Client: My target is a STAS/SEC14 domain-containing protein from Chloroflexota, with this sequence: MSNIEYIQHPNGIHEFIWQEPVVGTIKEWLEKLEEIYEAAAPNSLLMFLIDALVTISPEATYQHIQQFRAKQSKRLFTRTAVLYNTAMPPQDIRRVENLFNRETDVYRVFNPNKRNEAIKWLLA

The starting design is a 65-residue minibinder: MSEKKKEILEDYREFKKYIKKYAKEAKNSPKGKQLLGLYVELYKILLIEYGDELKEALKEYEEEQ

How does it sit on the target?

Consultant: The model cannot place it with any confidence. All structures and binding effects here are computed predictions, not experimental results.

Client: What happens with F15I in the binder's first helix and I48F in its second?

Consultant: The mutant is a poorer predicted binder. One edit removes an aromatic ring and the other adds one, but neither design has a reliable pose, so contacts cannot explain the result.

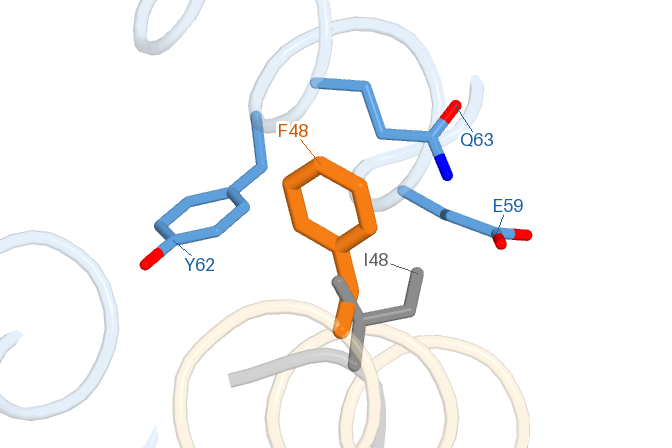
Edit I48F with target Glu59, Tyr62 and Gln63, showing the old side chain in gray, the new one in orange and target residues in blue. The close-ups each come from a single predicted structure, whose polar contacts are dashed; the description keeps to bonds found in a majority of the models.

Client: And K44S, in the second helix?

Consultant: It is predicted to diminish binding. A long, positive side chain becomes small and neutral, but the placement stays uncertain and the reason is unclear.

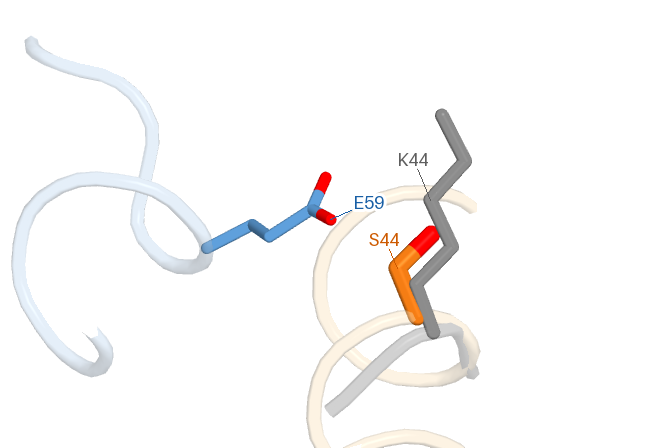
Edit K44S with target Glu59.

Client: What about K31E and Y50F, both in the second helix?

Consultant: The pair is predicted to boost binding, making this the best design so far. A defined pose emerges, with binder Glu31 against Ala87 in a target loop and binder Phe50 grazing the target's helical Leu99. One edit reverses a charge and the other removes a hydroxyl, and their effects cannot be separated. Both carry forward.

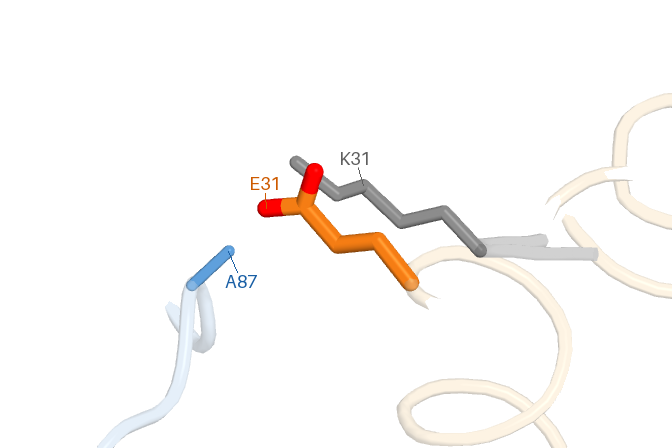
Edit K31E with target Ala87.

Client: How do L38E and I48N fare on that background?

Consultant: They are expected to reduce affinity, and the pose becomes uncertain. In the second helix, binder Leu38 rests on target Pro58 and Met88, and binder Ile48 on target Glu59. Both edits replace hydrocarbon with polar groups, and a charge beside proline and methionine is plausibly costly.

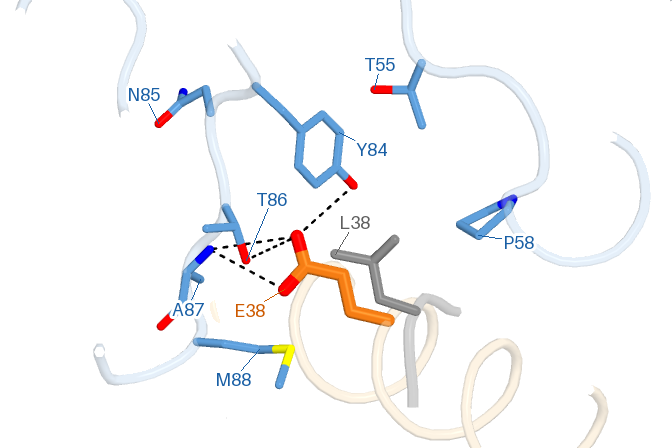
Edit L38E with target Pro58, Tyr84 and Met88 among the residues drawn.

Client: Suppose the edits are L38M and K44L?

Consultant: That mutant is predicted to bind much more weakly, with no dependable placement. Methionine offers target Pro58 and Met88 a more flexible partner than leucine. Binder Lys44 lies against target Glu59, so leucine there removes a positive charge beside an acid. Either edit could be responsible.

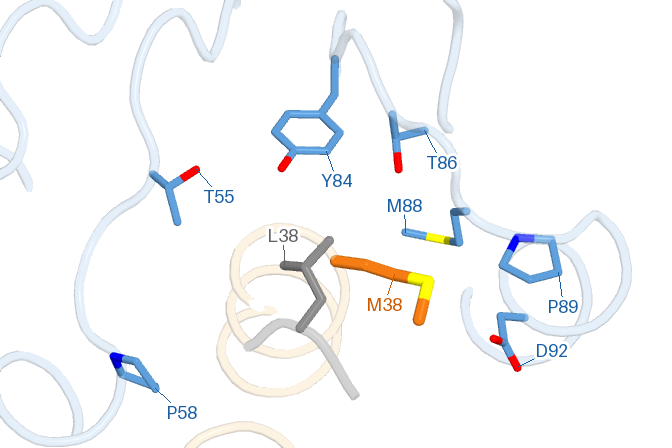
Edit L38M with target Pro58, Tyr84 and Met88 among the residues drawn.

Client: What do F15H and E49R do?

Consultant: They are predicted to diminish binding sharply, and the pose is lost. Binder Phe15 covers Arg95 and Leu99 on a target helix, while binder Glu49, in the second helix, hydrogen-bonds to target Tyr62 and forms a salt bridge with target Arg102. Histidine is more polar than phenylalanine, and arginine would face a like charge, so both may hurt.

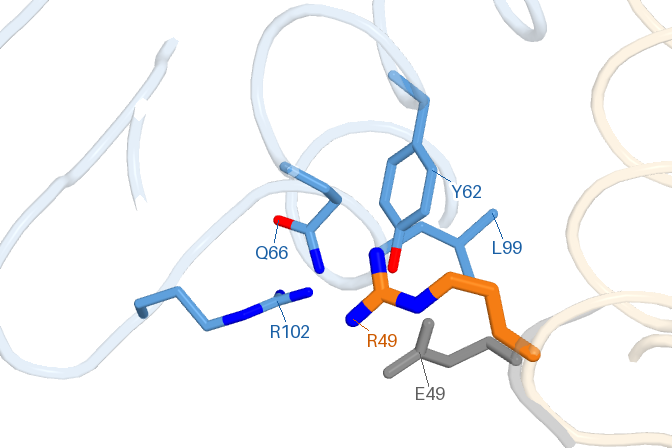
Edit E49R, laid onto the earlier design's pose, with target Tyr62, Gln66, Leu99 and Arg102.

Client: And E31G alone?

Consultant: It is expected to reduce affinity greatly, leaving no clear pose. Glycine has no side chain to lay against target Ala87 as binder Glu31 does, and its flexibility may also loosen the helix.

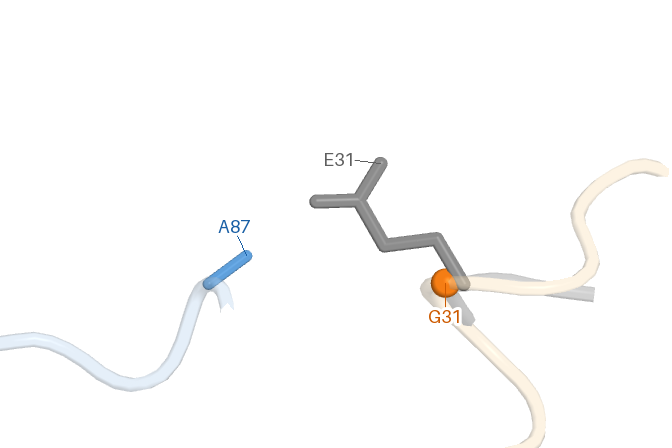
Edit E31G, laid onto the earlier design's pose, with target Ala87.

Client: What about F15I with I45S?

Consultant: This is a far poorer predicted binder that the model cannot place reliably. Binder Ile45, in the second helix, nestles among target Pro58, Glu59, Tyr62 and Phe100, a largely nonpolar patch that small, polar serine would probably fill badly. The ring of binder Phe15 also leaves target Arg95 and Leu99, so the blame may be shared.

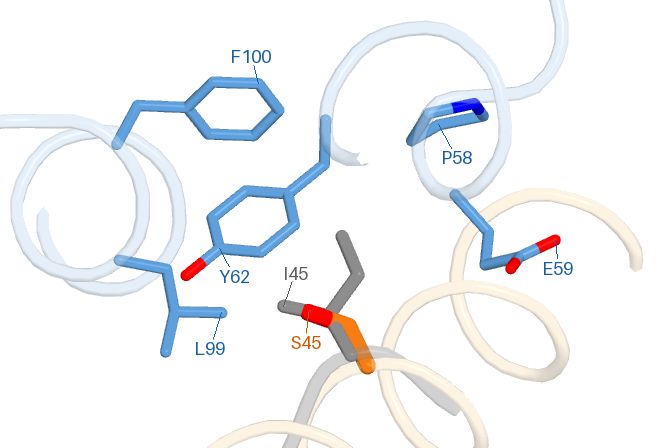
Edit I45S, laid onto the earlier design's pose, with target Pro58, Glu59, Tyr62, Leu99 and Phe100.

Client: How about Y18D and Y39F?

Consultant: Together they are predicted to diminish binding severely, and the placement becomes doubtful. Binder Tyr18, in the first helix, only brushes target Pro89, Gln91 and Asp92, but aspartate there could repel Asp92. Binder Tyr39, in the second, lies on target Met88 and Asp92 and hydrogen-bonds to the latter, which phenylalanine cannot do. Both edits may therefore suit that acid poorly.

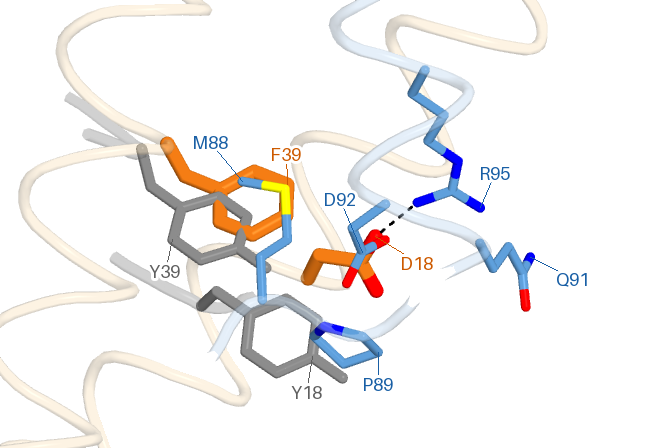
Edits Y39F and Y18D with target Met88, Pro89, Gln91, Asp92 and Arg95.

Client: And E14D with L38K?

Consultant: The mutant is predicted to bind far more weakly, without a trustworthy pose. Binder Glu14, in the first helix, touches target Arg95 and the like-charged Asp92, and aspartate keeps that charge on a shorter reach. Lysine at binder position 38 brings a charge to nonpolar target Pro58 and Met88, a plausible but unisolated cause.

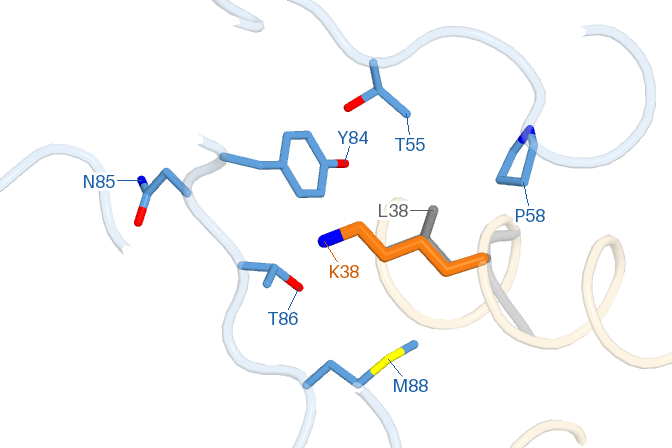
Edit L38K, laid onto the earlier design's pose, with target Pro58, Tyr84 and Met88 among the residues drawn.

Client: What comes of Y18K and Q34S?

Consultant: They are expected to enhance affinity greatly, and both join the best design so far. Binder Lys18 forms a salt bridge with target Asp92, which tyrosine only skimmed. In the second helix, binder Ser34 gives up glutamine's hydrogen bond to target Tyr84 and makes no lasting contact. Elsewhere, binder Asp11 now leans on target Arg95, and binder Glu49 on target Tyr62. The new charge pair is an appealing explanation, though Q34S may contribute too.

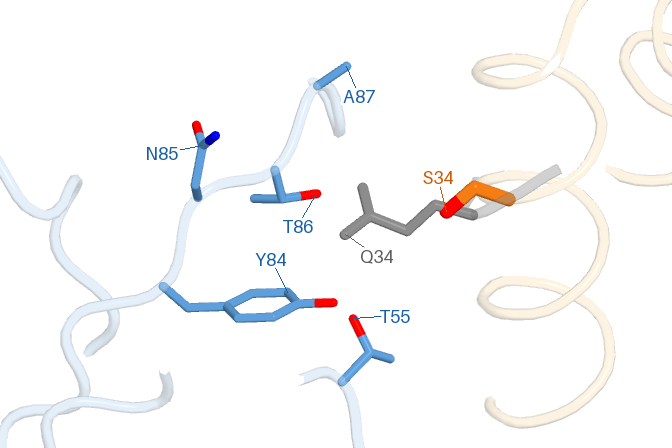
Edit Q34S with target Thr55, Tyr84, Asn85, Thr86 and Ala87.

Client: From there, what about L38M and E49M?

Consultant: That mutant is a poorer predicted binder. Binder Met38 keeps leucine's contacts with target Pro58 and Met88 and adds Tyr84. Binder Met49 touches target Tyr62 and Leu99, but lacks glutamate's hydrogen bond to Tyr62 and salt bridge to Arg102. The added nonpolar contact may not repay those losses, or methionine may fit position 38 less well.

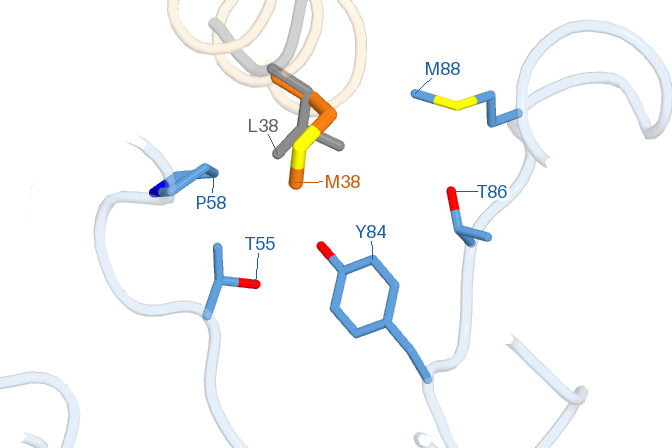
Edit L38M with target Thr55, Pro58, Tyr84, Thr86 and Met88.

Client: And E31R with L35Y?

Consultant: Predicted binding is essentially unchanged, so neither edit is kept. Binder Arg31 has only a glancing contact with target Ala87, where glutamate sits against it. One helical turn along, binder Tyr35 keeps leucine's contact with Ala87 and hydrogen-bonds to its backbone, but loses target Met88, as does binder Leu42. Gains and losses may cancel, and a negative charge at position 31 seems dispensable in this pairing.

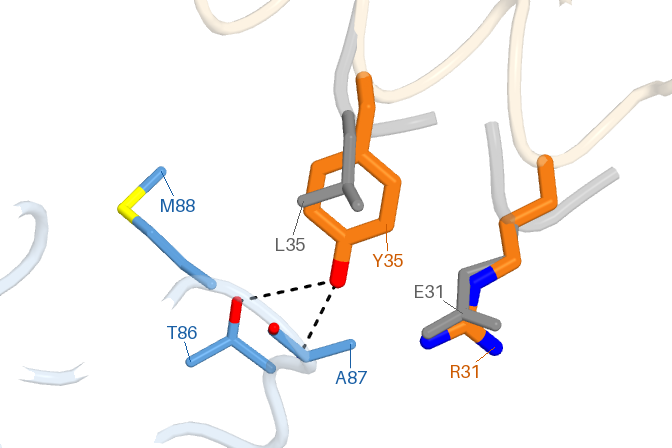
Edits L35Y and E31R with target Thr86, Ala87 and Met88.

Client: What does E49N do alone?

Consultant: It is predicted to boost binding and carries forward into the best design so far. Binder Asn49 stays against target Tyr62 but hydrogen-bonds to target Gln63 instead, and binder Phe50 gains contact with Tyr62. The salt bridges from binder position 49 to target Arg102 and from binder Lys44 to target Glu59 both disappear. A shorter, neutral side chain may fit this helix well enough to outweigh them.

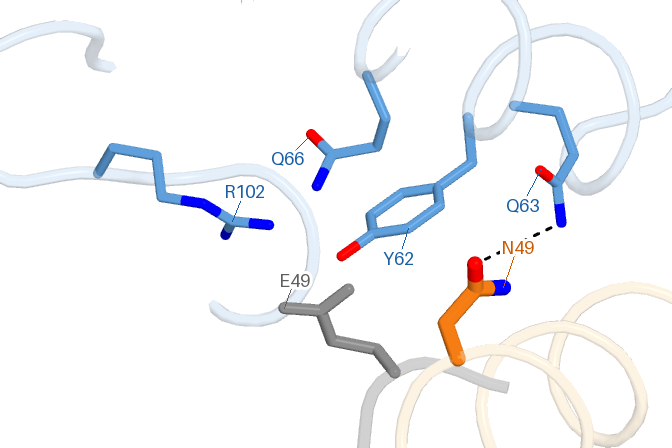
Edit E49N with target Tyr62, Gln63, Gln66 and Arg102.

Client: And N49Q?

Consultant: This mutant is predicted to bind more weakly. Binder Gln49 still touches target Tyr62, but its hydrogen bond moves there from target Gln63, and binder Phe50 loses Tyr62. Binder Lys44 regains its salt bridge to target Glu59 and binder Ile45 reaches target Leu99, apparently without compensating. Both side chains are amides, which suggests that length matters here.

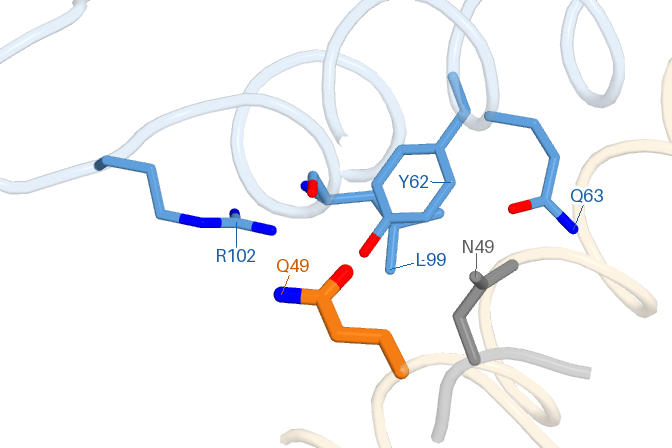
Edit N49Q with target Tyr62, Gln63, Leu99 and Arg102.

Client: What about D11L, in the first helix?

Consultant: It is expected to reduce affinity drastically, and the model loses confidence in the pose. Binder Asp11 lies against target Arg95 and forms a salt bridge with it. Leucine cannot pair with that charge, which probably explains the loss.

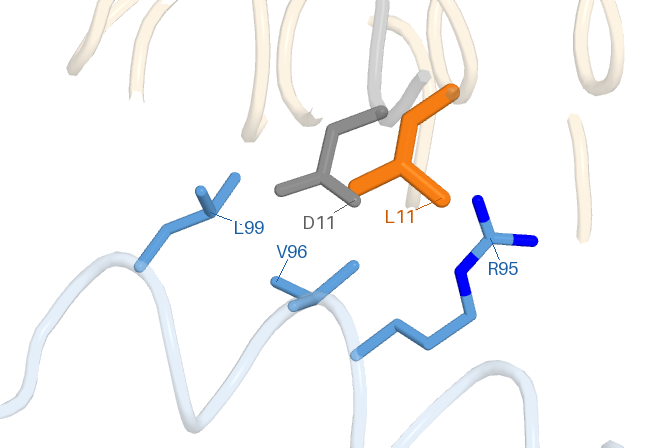
Edit D11L with target Arg95, Val96 and Leu99.

Client: Which design is best overall?

Consultant: The one carrying Y18K, K31E, Q34S, E49N and Y50F. It has a confidently modelled interface and is a far better predicted binder than the start. Its sequence is: MSEKKKEILEDYREFKKKIKKYAKEAKNSPEGKSLLGLYVELYKILLINFGDELKEALKEYEEEQ

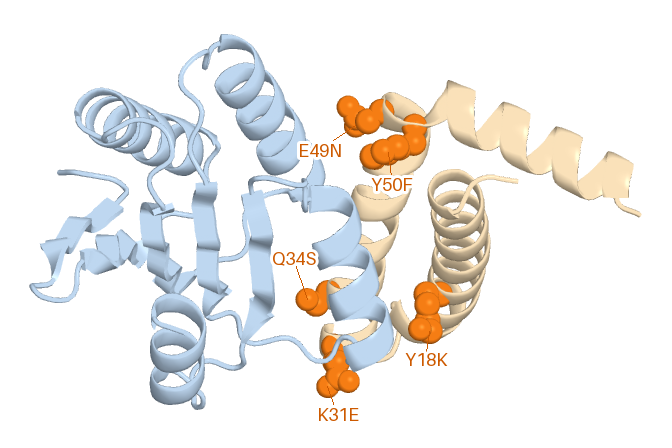
The whole final complex, with the target in pale blue, the binder in pale orange and side chains that differ from the start as orange spheres.

Client: So what does this target want from a binder?

Consultant: The predictions favor a nonpolar center with well-matched polar edges. Binder Leu35, Leu38, Leu42 and Ile45 cover the patch formed by target Pro58, Ala87, Met88, Val96 and Phe100, while binder Phe15 and Phe50 meet target Leu99. Around them, the favored arrangement has binder Asp11 paired with target Arg95, binder Lys18 and Tyr39 with target Asp92, and the short amide of binder Asn49 with target Gln63.

Single edits argue against leucine at binder position 11, glycine at 31 and glutamine at 49. Paired edits, less conclusively, argue against a charge at 38, a small polar residue at 45, an acid at 18, and losing Phe15 or the hydroxyl of Tyr39.